Designing an antibody against Sm protein F

Sm protein F is a subunit of the ring that assembles around spliceosomal small nuclear RNAs. The target here is a fungal version, and the site is a stretch of beta strands where hydrophobic side chains lie among charged ones.

Target sequence: MSSFQPINPKPFLKTLIGKQVIVRLKWNKTEYKGTLISIDNYMNLQLDKTSEVIYEDGEKKEEVIGEIFIRCNNVLFIREDKEVQNGSDSGEADVKMEDGN

Starting antibody Fv, with heavy and light variable domains: VH: DVQLQQSGAELVRPGASVKLSCKASGYTSTSFTVHWVKQTPVHGLEWIGAIIVGTGVEAYSQKFKGKATKTADKSSSTAYMELRSLTSEDSAVYYCTIGVRLRSPFRYWGQGTLVTVSS VL: DIVMTQSPKSMSMSVGERVTLSCKASENVNNKLSWYQQKPEQSPKLLIYGASTRATGVPDRFTGSGSATDFTLTLSSVQAEDLADYYCGQYLNSQITFGAGTKLELK

Here is the predicted structure of the unmutated complex.
Amino acid sequence: MSSFQPINPKPFLKTLIGKQVIVRLKWNKTEYKGTLISIDNYMNLQLDKTSEVIYEDGEKKEEVIGEIFIRCNNVLFIREDKEVQNGSDSGEADVKMEDGN
Amino acid sequence: DVQLQQSGAELVRPGASVKLSCKASGYTSTSFTVHWVKQTPVHGLEWIGAIIVGTGVEAYSQKFKGKATKTADKSSSTAYMELRSLTSEDSAVYYCTIGVRLRSPFRYWGQGTLVTVSS
Amino acid sequence: DIVMTQSPKSMSMSVGERVTLSCKASENVNNKLSWYQQKPEQSPKLLIYGASTRATGVPDRFTGSGSATDFTLTLSSVQAEDLADYYCGQYLNSQITFGAGTKLELK
């Protein structure tokens, strides 16, 4: 069971560089799953080998899109995607954080 | 009917910047993607990048990373592209085009904006 | 980047002739290939997407075929209004690339 703790977002984000992450947007259920390549001084995110996950009429649709850039003000949260890192579908051992808070 | 109206032709000096606009009308989706495409006689059509209006998620061509900055204003359904540090190689017709997602085919095209960089 | 190679660079045709244009991708793009028509002094217009699906309003004389790396656009009977440049473009992922185009001219 992972626990959520208040942390300084910038140092925590740096620990995710090079890892598989899930980025959730603020307005809808859209998520981006990919490798966090970099963050900038404004905590904007660069992802690569990214899949876009959306929900239409309750149905999940996932599509590989590649390299993207996400401005921090549109991000609800970012978390490590332990399922990809572990190479299995077993339970999560990830750390969640809120962005833009 | 979806229409894309681009800003007018630009004649600019080398080293300057220019900001192009692309206003969408007749599109009712709360989120849509604007792509920018450069056209020259020598290189043909070159994809520059895209921005999802509403979410701000972007994709970039590596060739144009650092040259082009994209923004969007959801309330006016307008996308912008700023080209900086202009050289003669930036002289081109620039199109905006619209898709649903970051890699949709380009169904709707603006009329194009001619940018001429001359010393 | 995925390189798109179109052939021929140009061709001259008479009205009514059958035309076949080639587009080859340097990597597998599945069916994520589109064809565009650009008439002189106009913006590009989508003809075909998904390799073989005609966009709304495109005449059925235009047929797209192929998959993976080899694609063709066929005009079964060229009309005078088909004078244009034709481009293929791949959209497998966010890094979109185009071919150099084929110019179709009337003889």
């Amino acid at each position: 069971m992972s626990s959520f703790q208040p942390i300084n977002p910038k140092p925590f984000l740096k620990t995710l560089i090079g890892k598989q992450v899930i980025v959730r947007l603020k307005w809808n259920k859209t998520e981006y799953k990919g490798t966090l390549i970099s963050i900038d001084n404004y905590m904007n995110l660069q992802l690569d080998k990214t899949s876009e996950v959306i929900y239409e009429d309750g149905e999940k649709k996932e599509e590989v899109i590649g390299e993207i850039f996400i401005r921090c003000n549109n991000v609800l949260f970012i978390r490590e995607d332990k399922e990809v890192q572990n190479g299995s579908d077993s339970g999560e051992a990830d750390v969640k954080m809120e962005d833009g808070n | 009917d979806v229409q894309l109206q681009q800003s007018g032709a630009e004649l600019v000096r080398p080293g300057a910047s220019v900001k192009l606009s692309c206003k969408a009308s007749g599109y009712t989706s709360t989120s849509f993607t604007v792509h920018w495409v450069k056209q020259t006689p020598v290189h043909g059509l070159e994809w520059i990048g895209a921005i999802i209006v509403g979410t701000g998620v972007e994709a970039y061509s590596q060739k144009f990373k650092g040259k082009a900055t994209k923004t969007a204003d959801k309330s006016s359904s307008t996308a912008y592209m700023e080209l900086r540090s202009l050289t003669s190689e930036d002289s081109a017709v620039y199109y905006c085009t619209i898709g649903v997602r970051l890699r949709s085919p380009f169904r709707y095209w603006g009329q194009g904006t001619l940018v001429t960089v001359s010393s | 980047d995925i390189v798109m190679t179109q052939s021929p660079k140009s061709m001259s045709m008479s009205v009514g002739e059958r035309v076949t244009l080639s587009c080859k991708a340097s990597e597998n793009v599945n069916n994520k290939l589109s064809w565009y028509q650009q008439k002189p002094e106009q913006s590009p217009k989508l003809l075909i997407y998904g390799a073989s699906t005609r966009a709304t309003g495109v005449p059925d004389r235009f047929t797209g075929s192929g998959s993976a790396t080899d694609f063709t656009l066929t005009l079964s009977s060229v009309q005078a209004e088909d004078l244009a440049d034709y481009y293929c473009g791949q959209y497998l992922n966010s890094q979109i690339t185009f071919g150099a185009g084929t110019k179709l001219e009337l003889k």

Every structure and outcome here is a computer prediction, with binding estimated from a modelled interface rather than measured. Numbering runs sequentially along each chain, not by an antibody scheme. Antibody residues are marked heavy or light, and the rest belong to the target.

At the start, heavy CDR-H2 pairs backbone to backbone with target F69, and light CDR-L3 does the same with I65. Heavy CDR-H3 reaches the acidic E52 and E63.

What happens when heavy V57Y is combined with light N93R? The valine sits against target L25, Y32, I68 and I70, and the asparagine against I65. This variant scores far below the starting design. It has no reliable modelled pose, so its contacts cannot tell us which substitution is responsible.

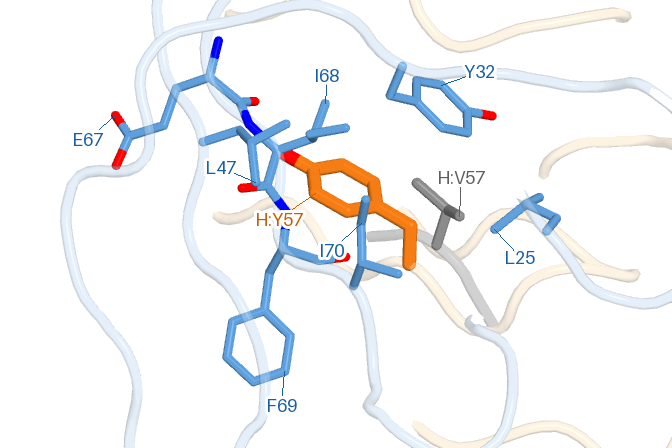
Heavy V57Y is laid onto the starting pose, with the old side chain gray, the new one orange and target residues, including L25, Y32, I68 and I70, blue. These views use one predicted model apiece and draw its polar contacts as dashes; the text follows the consensus of the predictions, so the two can differ.

How about heavy E58W with light S94V? The glutamate contacts target F69 and forms a salt bridge with R71, while the serine hydrogen bonds to the I65 backbone. Predicted affinity rises, and this becomes the current lead. Both backbone pairings survive, with tryptophan lying against F69 and R71 and valine against I65 and G66. Added packing may outweigh the lost polar contacts, including a bridge from heavy R101 to E63, though neither substitution can be credited alone.

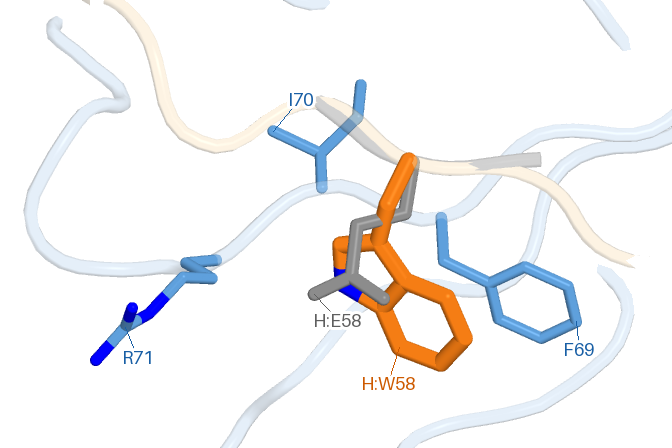
Heavy E58W is shown with target F69, I70 and R71.

What does light N93K do? In the current lead, this asparagine only grazes target I65. The variant is predicted to bind much more weakly. Lysine finds no stable partner, and neighbouring light V94 loses its backbone bond to I65, suggesting that the asparagine helps position the loop.

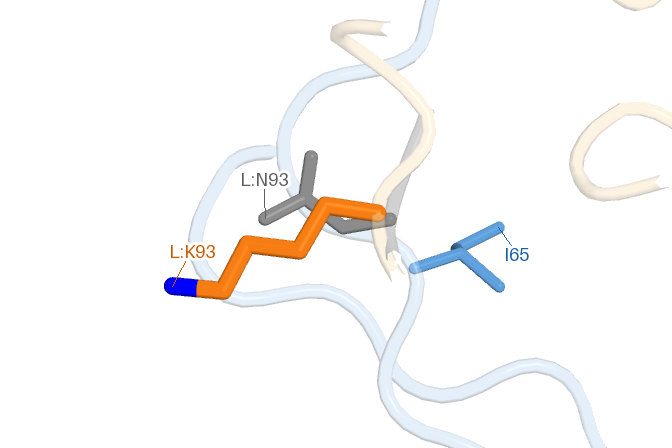
Light N93K is shown beside target I65.

And light L92G, one position earlier? The leucine has no lasting target contact. Predicted affinity is essentially unchanged, so the current lead stays. Glycine brushes V64 and heavy CDR-H3 gains contacts with E63, V64 and I65, apparently without net benefit.

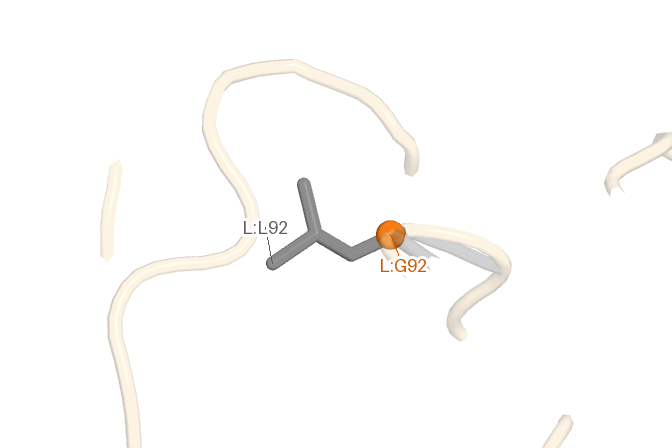
Light L92G is shown with no target residue close enough to draw.

What follows from heavy T55Y? This CDR-H2 threonine rests on target L25 and makes a backbone hydrogen bond to N74. The variant scores level with the current lead and is set aside. Tyrosine keeps the bond and lies against W27 instead, perhaps an even trade.

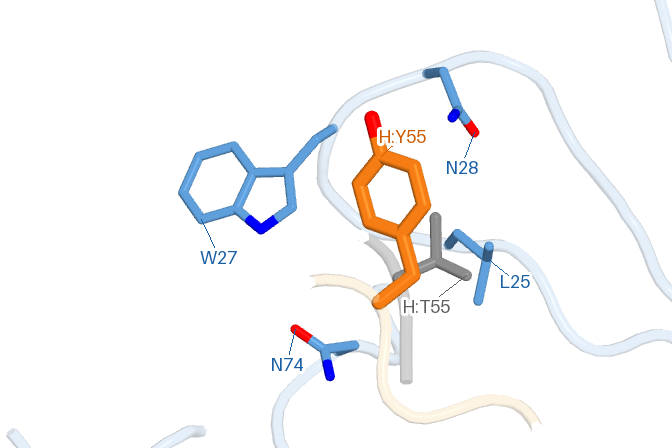
Heavy T55Y appears with target L25, W27, N28 and N74.

How does heavy R101Q fare? In the current lead, this CDR-H3 arginine touches target I54 and forms a salt bridge with E56. Predicted affinity falls. Glutamine only skims E52 and I54, and probably lacks the charge and reach this acidic patch favors.

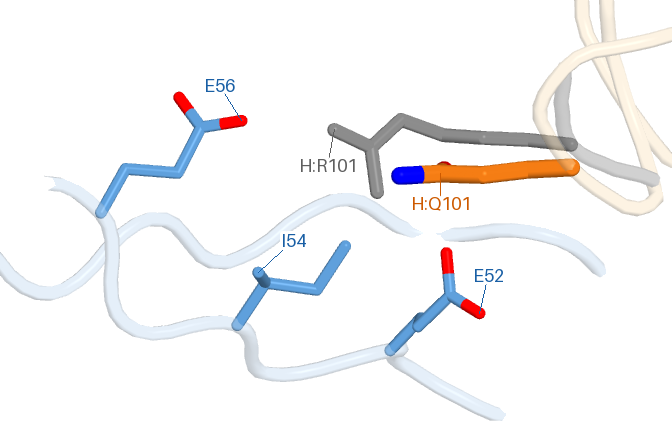
Heavy R101Q is shown with target E52, I54 and E56.

What about heavy R101N, replacing that same partner of I54 and E56? It also scores below the current lead. The shorter asparagine holds no steady contact, which fits the same explanation.

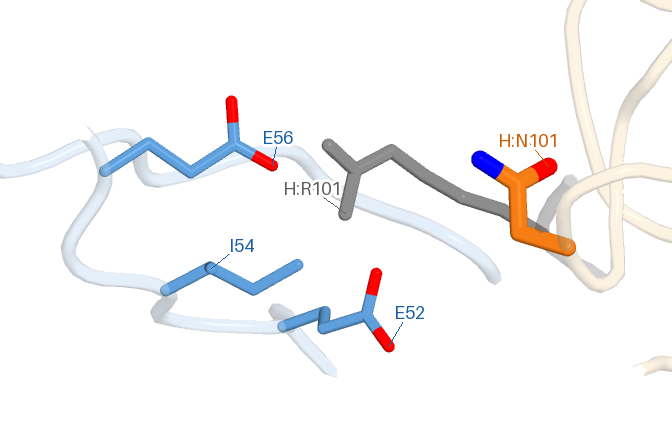
Heavy R101N is shown with target E52, I54 and E56.

What do heavy I52F and G56Q do together in CDR-H2? The isoleucine grazes target Y32, and the glycine bonds to the backbone of R71. The pair is predicted to be damaging. Phenylalanine lightly touches Y32 and E52, while glutamine keeps the backbone bond and adds packing against R71. These contacts do not explain the drop.

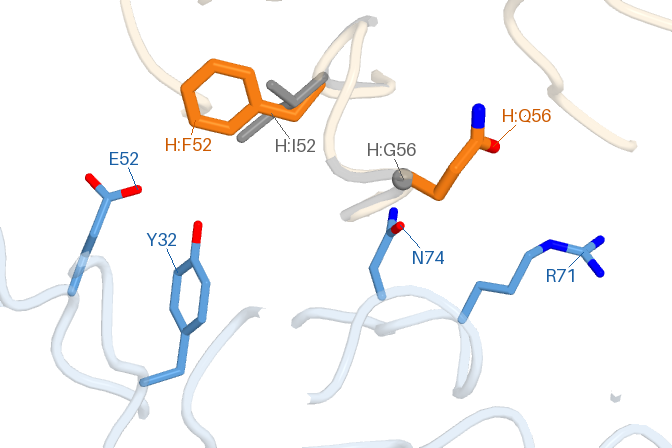
Heavy G56Q and I52F appear with target Y32, E52, R71 and N74.

What is the effect of heavy R103N? This CDR-H3 arginine lies against target E63 and forms a salt bridge with it. Predicted affinity increases, making this the current lead. Asparagine hydrogen bonds to E63, light K32 gains a salt bridge to it, and heavy R101 trades E56 for E63. The smaller side chain may give these other positive groups access to the glutamate.

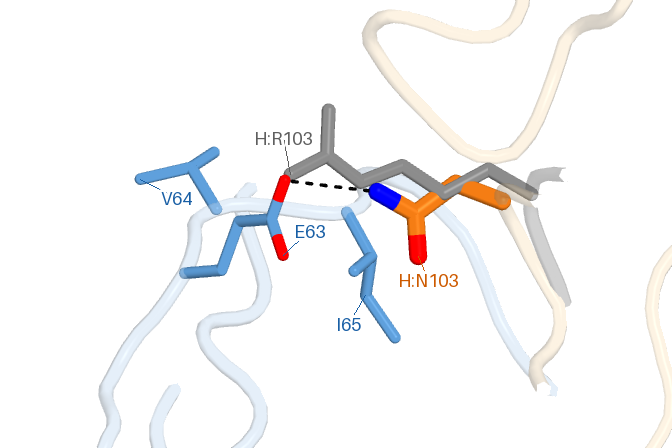
Heavy R103N is shown with target E63, V64 and I65.

How does heavy I52Y compare? The isoleucine still makes only glancing contact with target Y32. Tyrosine is predicted to be tolerated, with no real gain, and is not kept. It hydrogen bonds to E52, which may only repay the cost of displacing water.

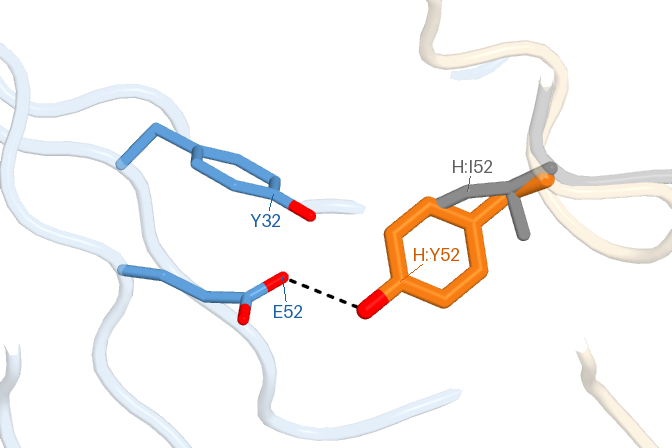
Heavy I52Y appears with target Y32 and E52.

What happens with heavy W58Q plus R101T? The tryptophan now covers target N44, F69, I70 and R71, and the arginine bridges E52 and E63. Predicted affinity falls sharply. Glutamine retains only the backbone pairing with F69, threonine has no stable partner, and heavy G56 loses its bond to R71. Lost packing and lost charge may both contribute.

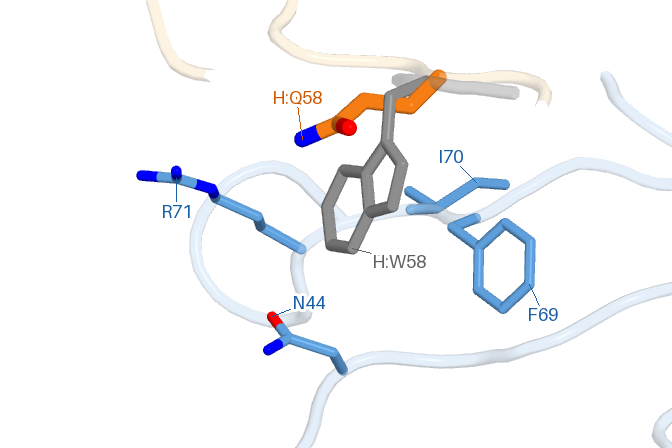
Heavy W58Q is shown with target N44, F69, I70 and R71.

What about heavy G54V, G56D and V100K together? The first glycine brushes target N74, the second bonds to the R71 backbone, and the CDR-H3 valine has no steady contact. This variant is predicted to bind more tightly and becomes the current lead. Aspartate replaces the backbone bond with a salt bridge to R71, the new valine grazes W27, and lysine finds no lasting partner. The bridge is a plausible cause, but it is not tested alone.

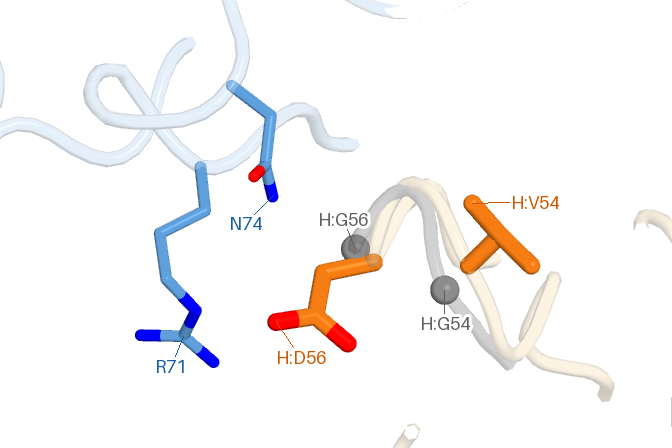
Heavy G56D and G54V appear with target R71 and N74.

How do heavy S29Y, heavy N103V and light L92G combine? The CDR-H1 serine has no stable contact, the asparagine hydrogen bonds to target E63, and the leucine skims V64. Predicted affinity holds steady, and the current lead remains. Valine rests on E63 and I65, while the other two positions gain no contacts. Heavy D56 loses its salt bridge, so either new packing compensates or that bridge matters less than it seems.

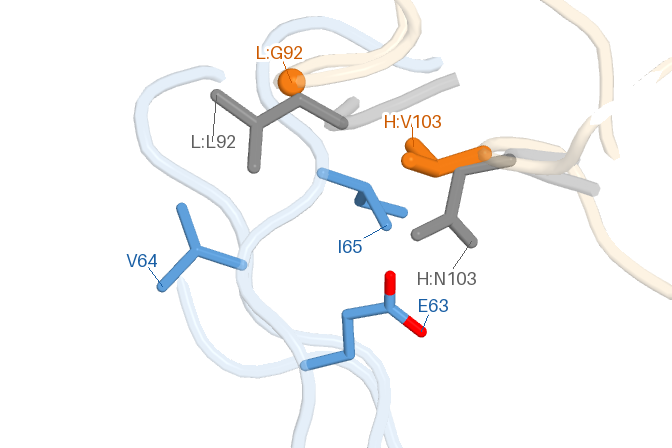
Heavy N103V and light L92G are shown with target E63, V64 and I65.

What does heavy V57L change? The valine nestles among target Y32, I68 and I70. The variant scores far below the current lead. Leucine touches the same residues, so the contacts offer no explanation. Perhaps this spot fits a compact, beta-branched side chain, which would also agree with the earlier variant carrying tyrosine here.

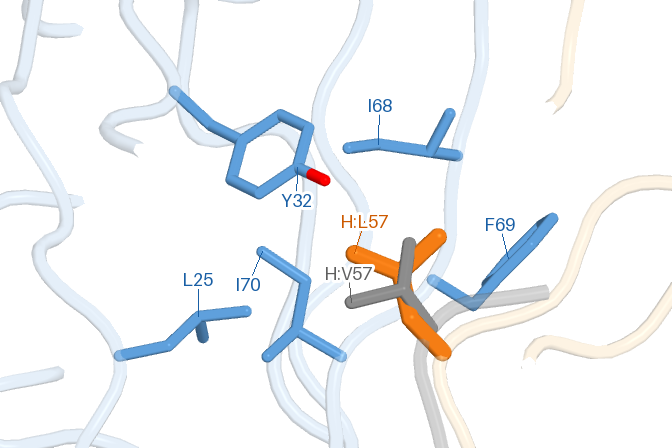
Heavy V57L appears among target L25, Y32, I68, F69 and I70.

What if heavy D56G and W58E restore two starting residues? The aspartate pairs with target R71, and the tryptophan spans N44, F69, I70 and R71. Predicted affinity decreases. Glycine makes only faint contacts, while glutamate keeps its hold on F69 and takes over the salt bridge to R71. Having both a bridge and broad aromatic packing seems preferable to relying on one glutamate.

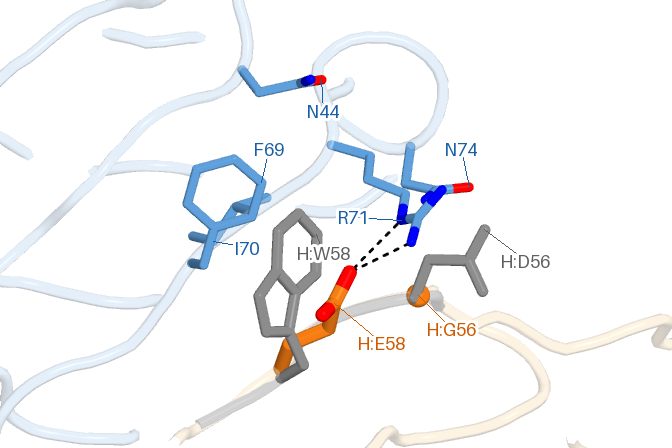
Heavy W58E and D56G are shown with target N44, F69, I70, R71 and N74.

What comes of heavy S31D, G99A and N103V? Of the old residues, only the asparagine has a steady contact, its hydrogen bond to target E63. The variant scores about the same as the current lead and is not adopted. Aspartate brushes N28, alanine has no stable contact, and valine lies against I65. That packing may offset the loss of the bridge from light K32 to E63.

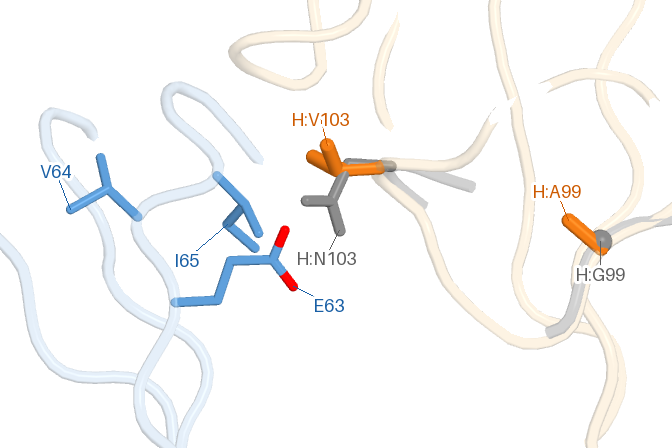
Heavy N103V and G99A appear with target E63, V64 and I65.

The best design overall carries heavy G54V, G56D, E58W, V100K and R103N, plus light S94V. It is predicted to bind far more tightly than the start, with a confidently modelled interface.

Final design: VH: DVQLQQSGAELVRPGASVKLSCKASGYTSTSFTVHWVKQTPVHGLEWIGAIIVVTDVWAYSQKFKGKATKTADKSSSTAYMELRSLTSEDSAVYYCTIGKRLNSPFRYWGQGTLVTVSS VL: DIVMTQSPKSMSMSVGERVTLSCKASENVNNKLSWYQQKPEQSPKLLIYGASTRATGVPDRFTGSGSATDFTLTLSSVQAEDLADYYCGQYLNVQITFGAGTKLELK

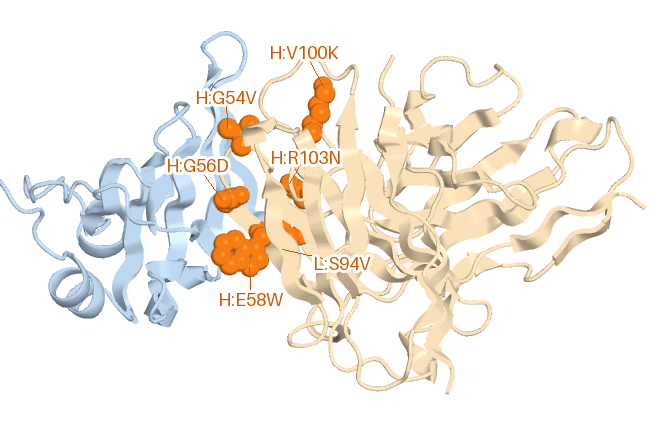
The whole final complex shows the target in pale blue, the antibody in pale orange and side chains that differ from the start as orange spheres.

The predictions favor a binder that pairs its backbone with target F69 and I65 and fits side chains closely around those anchors. In CDR-H2, that means a compact valine at heavy 57 against Y32, I68 and I70, a broad aromatic at heavy 58 over F69 and R71, and possibly an acid at heavy 56 facing R71. In CDR-H3, they favor a long, positive side chain at heavy 101 for E52 and E63, and a smaller one such as asparagine at heavy 103, where it may leave room for light K32. Beside I65, they favor keeping light N93, with valine a suitable neighbour at light 94.

They argue against larger side chains at heavy 57, shorter neutral ones at heavy 101 and long positive ones at light 93. Extra contacts alone, such as a hydrogen bond from heavy 52, do not necessarily raise predicted affinity.